# Antibody Fv variants against a Veillonella DUF1659 domain-containing protein

Target, a DUF1659 domain-containing protein from Veillonella: MADVAVKEVVKIQIRLDLGDKKVKNISIGIVNPELTNDDFEEVGQAVATLCAFPYKDVVRIETTTVAPQA

Starting Fv (each chain numbered sequentially; H: marks heavy, L: light, and unprefixed residues are the target's): VH: QVQLVQSGGGVVQPRRSLRLSCAASGFTFSDYMMHWVRQAPGKGLEWVAVIGGRFLITYYADSVKGRFTVSRDNSKNTLYLQMNSLRAEDTSVYYCARGVTPPGSYGSPYSYFDTWGQGTLVTVSS VL: QPVLTQPPSASGSPGQRVTISCSGSSSNIGRAPVNWYQQLPGTAPKLLIYSNNKRASGVPDRFSGSKSGTSASLAISGLQSEDEAVYYCAAASESVDDGRVFGGGTKLTVL

This is the structural model for those sequences.
């Protein structure tokens, strides 16, 4: 029996290039934690096409909760 | 051939709900962002909503935010617009549209609507 | 009210050249490419020009687009009766919540 449960929450922020070393953040809420870095790039680049600023990069924010199983 | 075929319009009373459908064919539906654009009678085009292809990220115009929900079923190649709390000013022809970017321009603000549905009229009146 | 400004109408005789202007700001046309859509009477819009000056598939080369600063222009040479339509410019803006901002449309009449 597994005696530890793991919950992972992954959020991403897409950063758009404003020039002069400035960025605009677009926050994407909780995403599938199984997504790869290539998937995050794809999301970031796709969302950037909706906006008048070009894509710069994406920031992955992980929160991992480890707790005993009930 | 790329096609978008719409259905679900009609006449409805204020504060009621209506759901529009847009059936896609001729392309890999899940690869494309899909949009809703509306046009009030005798007026210009107004963007309404977008939904991402694989990751289902959504954005809405302020005029519909909180009342409209865009969704899609990639297994059925169908885009939906759920319209709740309808108002007289929502009376429009609603178009679905496929968003694309030119090759080599991904990640830049180059996207455009290369294919549109035929439009469906939604009339909100007493 | 439309974010991009277009003249409400334009006209020309067959064979003439007409231009349709589209005026925006640094927050849209000044940063993002302009697209043009043609809407024939009673039909859905159709992509005409993308990326400022590139013609969509099947669009004759008598249609051309340009952009300078915060303004764009659609030119139609060799005007034909089937060009009678409403023409819309569009661009992204600084906010994803704006989606695409459109001009108010220019109704072209072929005399």
């Amino acid at each position: 029996m597994a005696d530890v449960a793991v919950k992972e929450v992954v959020k991403i922020q897409i950063r758009l290039d404003l020039g002069d070393k400035k960025v605009k953040n677009i926050s994407i809420g909780i995403v599938n934690p199984e997504l790869t870095n290539d998937d995050f790039e794809e999301v970031g680049q796709a969302v950037a096409t909706l906006c008048a600023f070009p894509y710069k990069d994406v920031v992955r924010i992980e929160t991992t909760t480890v707790a005993p199983q009930a | 051939q790329v096609q978008l075929v719409q259905s679900g319009g009609g006449v409805v009373q204020p504060r009621r709900s209506l759901r529009l459908s847009c059936a896609a064919s001729g392309f890999t539906f899940s690869d494309y962002m899909m949009h809703w654009v509306r046009q009030a009678p005798g007026k210009g085009l107004e963007w309404v909503a977008v939904i991402g292809g694989r990751f289902l990220i959504t954005y809405y115009a302020d005029s519909v935010k909180g009342r409209f929900t865009v969704s899609r079923d990639n297994s059925k190649n169908t885009l939906y617009l759920q319209m709740n709390s309808l108002r007289a000013e929502d009376t429009s022809v609603y178009y679905c549209a496929r968003g694309v970017t030119p090759p080599g321009s991904y990640g830049s603000p180059y996207s455009y609507f290369d294919t549109w549905g035929q439009g469906t009229l939604v009339t909100v009146s007493s | 009210q439309p974010v991009l400004t277009q003249p409400p109408s334009a006209s020309g005789s067959p064979g003439q050249r007409v231009t349709i202007s589209c005026s925006g700001s640094s927050s849209n046309i000044g940063r993002a490419p302009v697209n043009w859509y043609q809407q024939l009477p009673g039909t859905a819009p159709k992509l005409l020009i993308y990326s400022n000056n590139k013609r969509a598939s099947g669009v004759p080369d008598r249609f051309s687009g340009s952009k300078s600063g915060t303004s764009a222009s659609l030119a139609i040479s060799g005007l034909q009766s089937e060009d009678e339509a409403v023409y819309y410019c569009a661009a992204a803006s600084e906010s994803v919540d704006d989606g695409r901002v459109f001009g108010g449309g220019t109704k072209l009449t072929v005399l």

Every structure and binding outcome below comes from computation rather than experiment.

## 1. H:H35M + L:S27F

H:His35 in CDR-H1 grazes Leu50 in the target's helix, and L:Ser27 in CDR-L1 grazes Ala52 in the following loop. With H:H35M + L:S27F, predicted binding moves downward from the starting design, which remains the parent. The variant has no reliable pose, so contacts cannot explain the loss or assign it to either mutation.

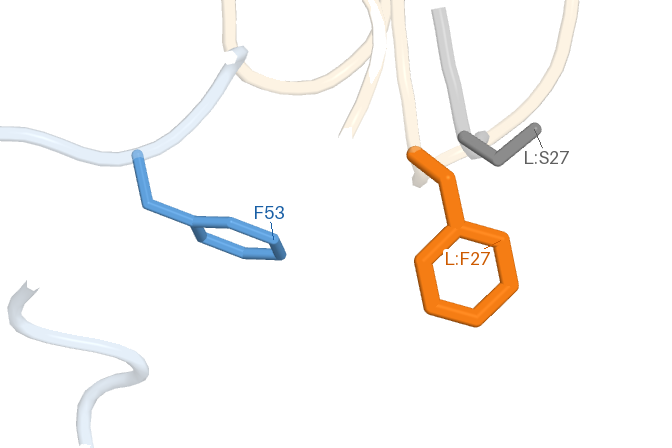
L:S27F near Phe53, with the old side chain gray, the new one orange and target residues blue. These views use one predicted model apiece and draw its polar contacts as dashes; the text follows the consensus of the predictions, so the two can differ.

## 2. H:Y59F

H:Tyr59 in CDR-H2 rests against the helix residues Val47 and Leu50. The predicted affinity conferred by H:Y59F exceeds that of the parent. Phenylalanine keeps these contacts and adds the strand residue Ile26, which L:Val96 now also reaches. Removing the hydroxyl probably suits this aliphatic patch, where a polar group would be costly to bury. The mutation is carried forward.

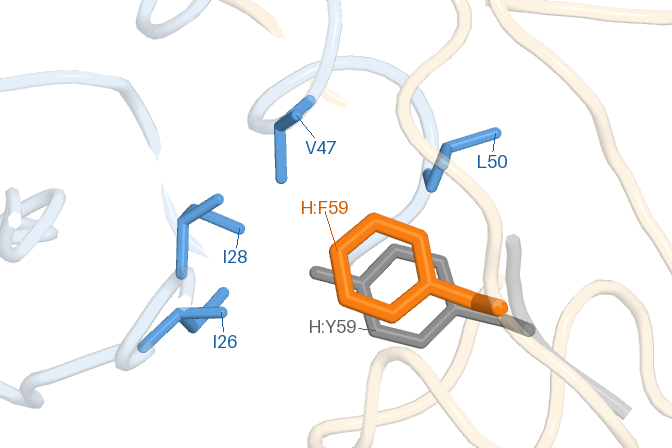
H:Y59F with Ile26, Ile28, Val47 and Leu50.

## 3. H:Y106P + L:S93T

H:Tyr106 in CDR-H3 hydrogen-bonds to the Glu42 backbone and lies against Gln45 and Ala46. L:Ser93 in CDR-L3 forms a main-chain hydrogen bond with Ala52. As a result of H:Y106P + L:S93T, predicted affinity increases. Proline only brushes Gln45, while threonine preserves the Ala52 bond, so contacts do not explain the gain. Either residue might stiffen its loop, but their effects are not separated. Both enter the parent.

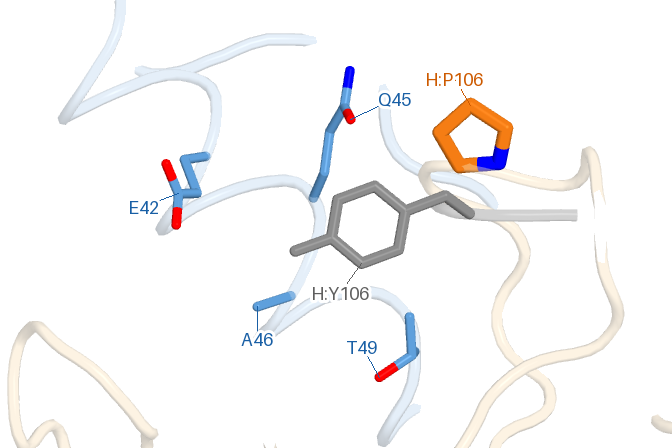
H:Y106P with Glu42, Gln45, Ala46 and Thr49.

## 4. H:R54D + H:P109S

H:Arg54 in CDR-H2 forms salt bridges with Asp39 and Glu42, and H:Pro109 in CDR-H3 sits against Ala52 and Phe53. Next to the parent, the H:R54D + H:P109S variant is predicted to bind far worse. No dependable pose emerges. Aspartate would face like charges on the helix, and serine would give up proline's rigidity and nonpolar surface; either could be responsible. The pair is discarded.

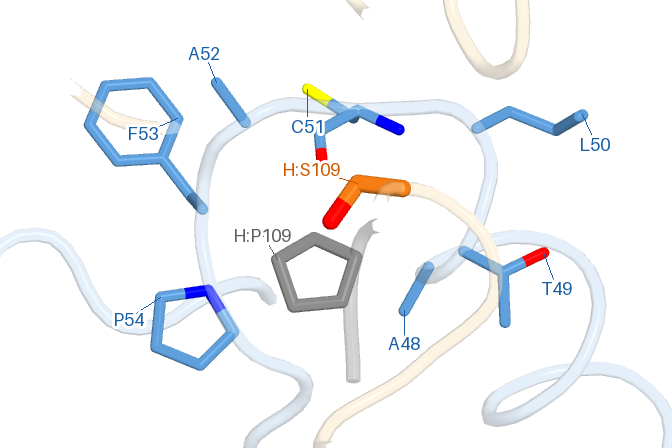
H:P109S, laid onto the parent's pose, with target residues Ala48 through Pro54.

## 5. L:S95G

L:Ser95 in CDR-L3 makes marginal contact with Leu50 and Cys51. The predicted direction of binding with L:S95G is downward. Glycine lies loosely near Lys24 and Cys51, a small change that says little about the loss. Added flexibility may unsettle the neighboring residues that hold the target. Serine stays.

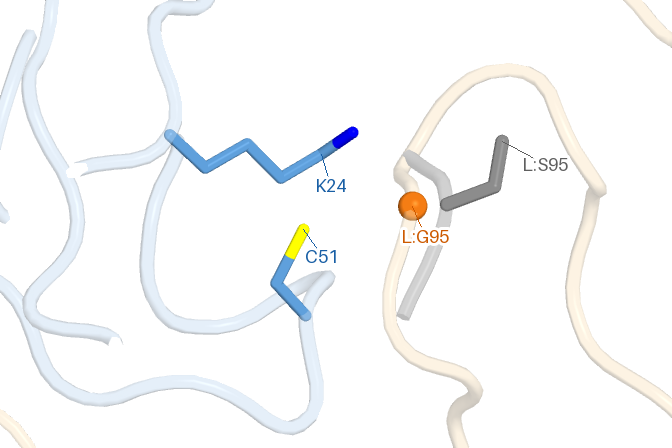
L:S95G with Lys24 and Cys51.

## 6. L:A32M

L:Ala32 in CDR-L1 lies against Ala52. The modelled affinity conferred by L:A32M trails that of the parent by a wide margin. Methionine still touches Ala52 and finds no new partner. The contacts show no clear cause, but a long side chain may crowd a close approach that a methyl group allows. Alanine is retained.

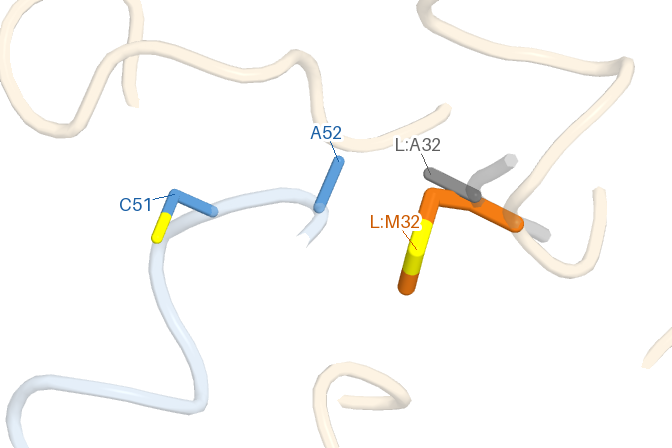
L:A32M with Cys51 and Ala52.

## 7. H:Y110S

H:Tyr110 in CDR-H3 only skims Thr49. After H:Y110S, predicted affinity holds roughly steady. Serine makes the same faint contact, suggesting that the aromatic ring contributes little to this interface. The parent is unchanged.

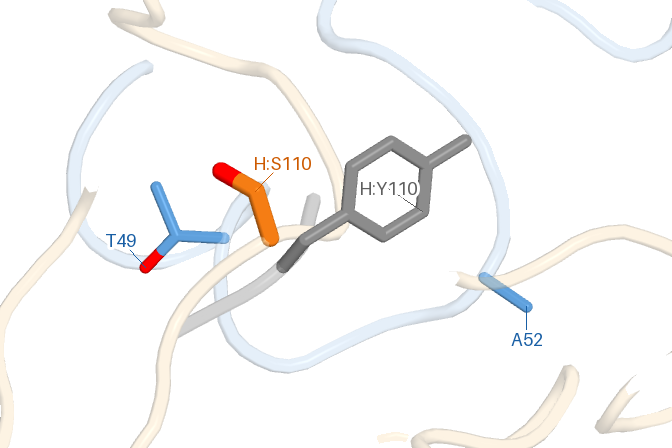
H:Y110S with Thr49 and Ala52.

## 8. L:T93R + L:E94V

In CDR-L3, L:Thr93 makes the main-chain hydrogen bond with Ala52, and L:Glu94 leans on Phe53. Compared with the parent, the L:T93R + L:E94V variant is expected to bind far worse. Its pose is too uncertain to read contacts from. The mutations make this stretch more positive and alter its side-chain shapes, which may disturb its fit to the target loop. Neither is kept.

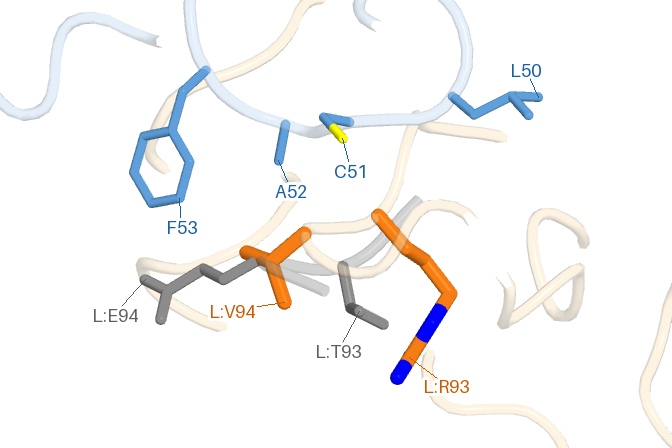
L:T93R + L:E94V with Leu50, Cys51, Ala52 and Phe53.

## 9. L:T93R

Here L:Thr93, the main-chain partner of Ala52, changes alone. With L:T93R, computed binding moves downward. The Ala52 bond survives, as it does with serine and threonine, but L:Arg100 loses its hydrogen bonds to the Thr49 and Leu50 backbone. A second bulky cation in the loop may displace L:Arg100. The milder loss than in variant 8 suggests that L:E94V adds to the penalty there. Threonine remains.

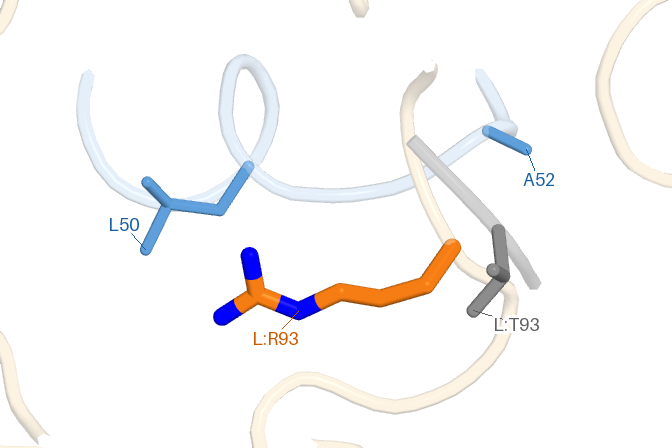
L:T93R with Leu50 and Ala52.

## 10. H:M33S

H:Met33 in CDR-H1 lies across Ala46 and Leu50 on the helix. The predicted affinity conferred by H:M33S falls far short of the parent's. Serine makes no persistent target contact, and a new contact between H:Ile57 and Val43 does not compensate. The short, polar side chain probably leaves a gap over this nonpolar surface. The mutation is dropped.

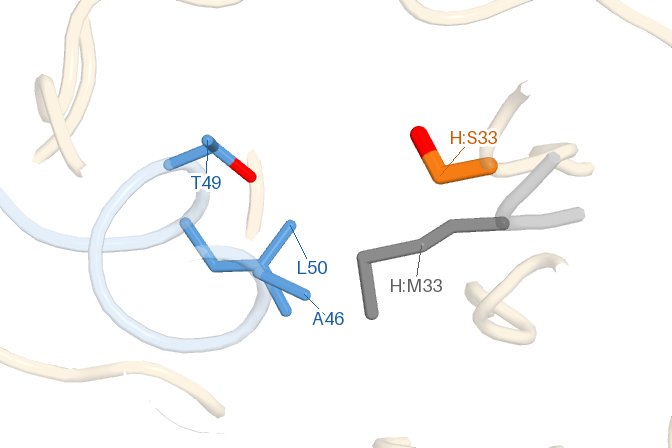
H:M33S with Ala46, Thr49 and Leu50.

## 11. H:G99W

H:Gly99, at the base of CDR-H3, has no lasting contact with the target. As a result of H:G99W, predicted affinity increases. Tryptophan hydrogen-bonds to Thr49 and settles against Thr49 and Leu50, apparently filling unused space with a ring that offers both nonpolar surface and a hydrogen-bond donor.

This seems to outweigh several losses: H:Thr101 loosens from Thr49, H:Ser111 loses its bond to the Thr49 backbone, and L:Arg100 loses its bond to the Leu50 backbone. The variant becomes the parent.

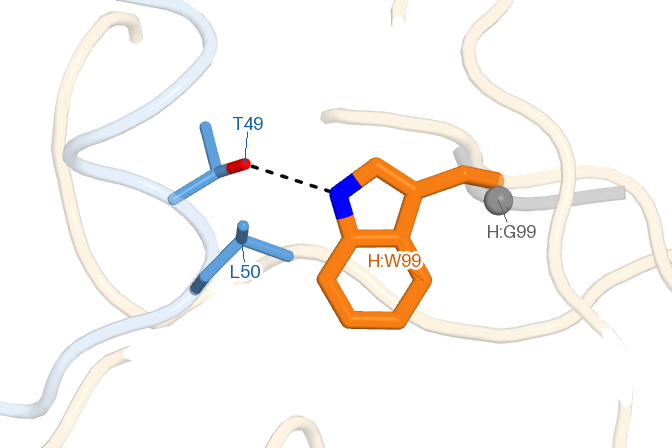
H:G99W with Thr49 and Leu50.

## 12. H:T101I

H:Thr101 in CDR-H3 now only grazes Thr49. Next to the parent, the H:T101I variant is predicted to bind about equally well. Isoleucine restores close contact with Thr49, but this may add little where H:Trp99 already covers that residue. The parent keeps threonine.

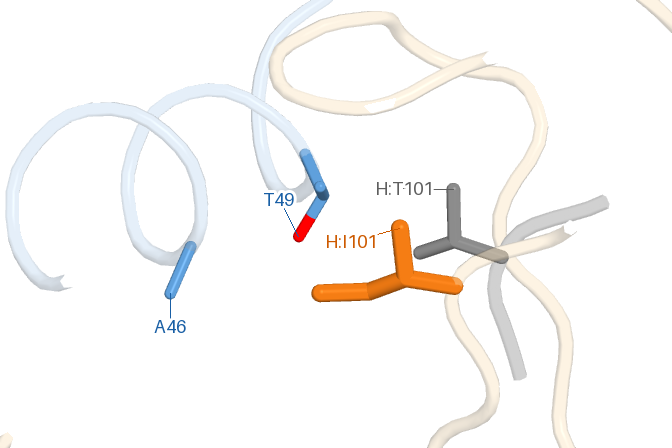
H:T101I with Ala46 and Thr49.

## 13. H:F59I + H:G107Q

H:Phe59 covers Ile26, Val47 and Leu50, while H:Gly107 in CDR-H3 forms a main-chain hydrogen bond with Tyr55. For H:F59I + H:G107Q, the predicted direction of binding is downward. Isoleucine loses Ile26 and only brushes Val47 and Leu50, and H:Met33 also loses Leu50. Glutamine keeps the Tyr55 bond and adds packing against that residue, while L:Arg100 regains its bond to the Leu50 backbone.

Thinner coverage of the hydrophobic patch is a plausible cause, although neither mutation is tested alone. Both are set aside.

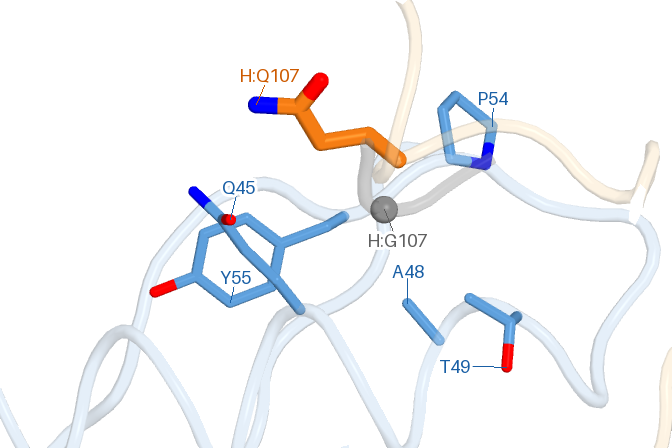
H:G107Q with Gln45, Ala48, Thr49, Pro54 and Tyr55.

## 14. L:R100L

L:Arg100 in CDR-L3 hydrogen-bonds to the Thr49 backbone. The expected affinity conferred by L:R100L trails that of the parent. Leucine has no stable target contact, and L:Ala92 loses its contact with Ala52. Carbonyls exposed at the end of a helix suit a long, positively charged donor, a role that leucine presumably cannot fill. Arginine stays.

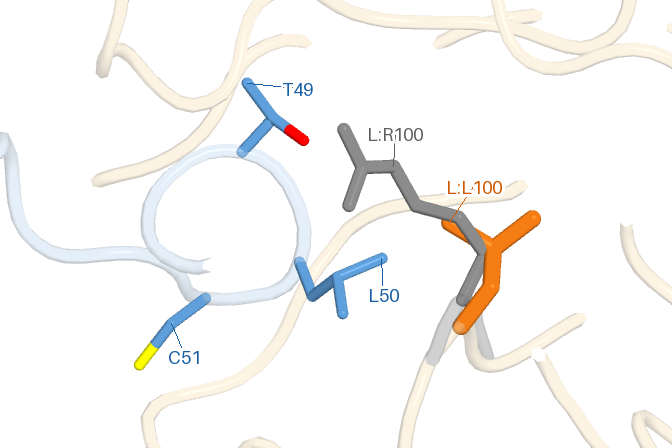
L:R100L with Thr49, Leu50 and Cys51.

## 15. L:G99P

L:Gly99 in CDR-L3 makes slight contact with Leu50. With L:G99P, modelled affinity holds at about the parent's level. Proline sits more firmly on Leu50, but L:Ala32 loses Ala52 and L:Ala92 loses Cys51. The gain and losses appear to cancel, and the mutation is not carried forward.

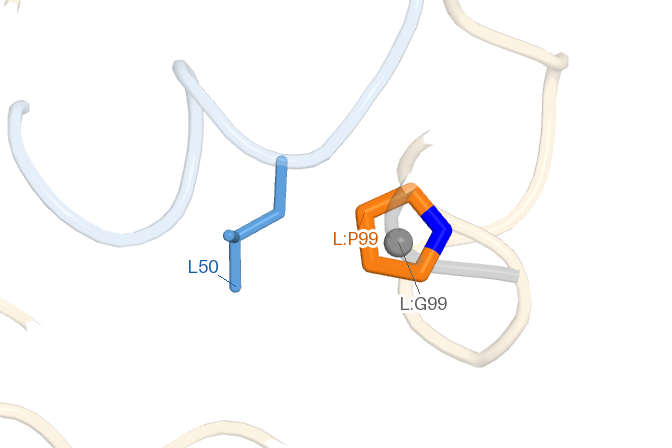
L:G99P with Leu50.

## 16. H:M33R

H:Met33 still spans Ala46 and Leu50. Relative to the parent, the H:M33R variant is predicted to bind far worse. It yields no credible pose. Arginine has the length that serine lacks but would place a charge against nonpolar residues, so the two results together suggest a need for both reach and hydrophobicity. Methionine is retained.

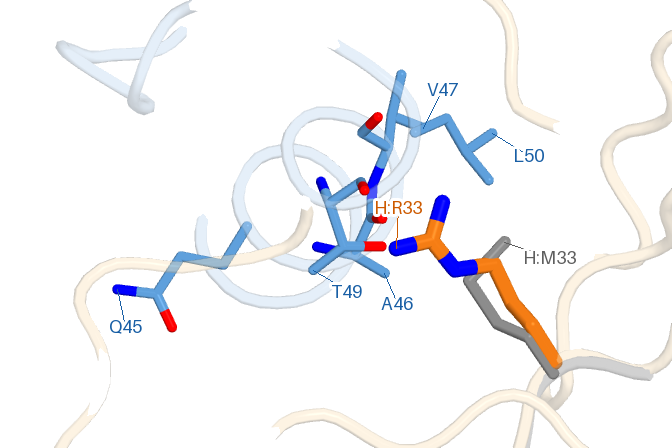
H:M33R, laid onto the parent's pose, with Gln45, Ala46, Val47, Thr49 and Leu50.

## 17. H:V50R

H:Val50 in CDR-H2 abuts the target's Leu50. With H:V50R, predicted binding moves sharply downward. No pose can be assigned with confidence. Arginine probably brings too much bulk and an unpaired charge into the nonpolar cluster around Leu50. The parent keeps valine.

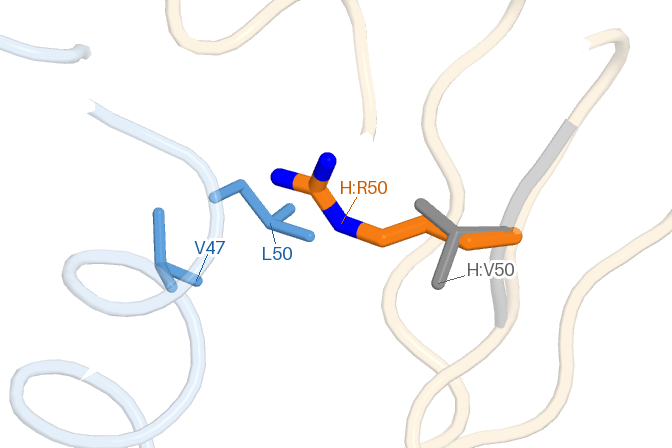
H:V50R, laid onto the parent's pose, with Val47 and Leu50.

## Final design

The best design overall is variant 11, which carries H:Y59F + H:Y106P + H:G99W + L:S93T. It is predicted to bind far better than the starting Fv, and its modelled interface is moderately confident.

Final sequence: VH: QVQLVQSGGGVVQPRRSLRLSCAASGFTFSDYMMHWVRQAPGKGLEWVAVIGGRFLITFYADSVKGRFTVSRDNSKNTLYLQMNSLRAEDTSVYYCARWVTPPGSPGSPYSYFDTWGQGTLVTVSS VL: QPVLTQPPSASGSPGQRVTISCSGSSSNIGRAPVNWYQQLPGTAPKLLIYSNNKRASGVPDRFSGSKSGTSASLAISGLQSEDEAVYYCAAATESVDDGRVFGGGTKLTVL

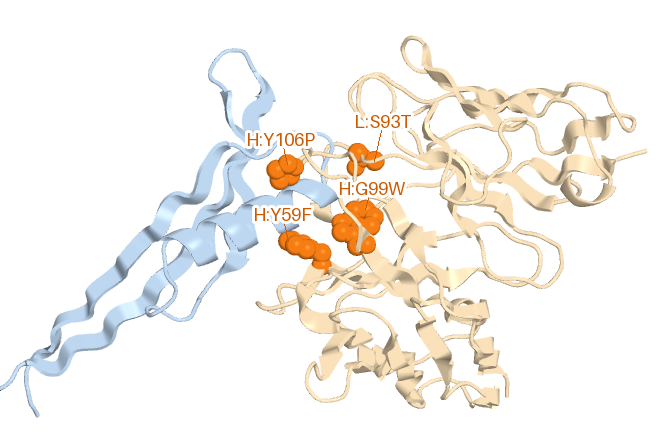
The final complex, with the target pale blue, the binder pale orange and side chains that differ from the start shown as orange spheres.

## What the target wants from a binder

The predictions favor a nonpolar enclosure around Leu50 and the neighboring helix and strand. It draws on a long hydrophobic side chain at H:Met33, compact ones at H:Val50 and L:Val96, and a ring without a hydroxyl at H:Phe59. H:Trp99 adds bulk and a hydrogen bond at Thr49. H:Phe55 and H:Ile57 extend the surface toward Leu35, Val43 and Ile28, although neither is varied.

Polar contacts border this core. The models favor a cationic donor at L:Arg100 for the Thr49 backbone, and they pair H:Arg54 with Asp39 and Glu42, though that position is never changed alone. The loop from Cys51 to Tyr55 is held by main-chain bonds from L:Thr93 and H:Gly107, and by close contact with L:Arg31, L:Ala32, L:Ala92, L:Glu94 and H:Pro109. Small side chains appear to suit L:32 and L:93.

The predictions disfavor arginine at H:33 or H:50, a short polar residue at H:33, long side chains at L:32 or L:93, glycine at L:95 and leucine at L:100. The substitutions tried at H:101, H:110 and L:99 are about neutral, even where they add packing, so a new contact alone is no assurance of better predicted binding.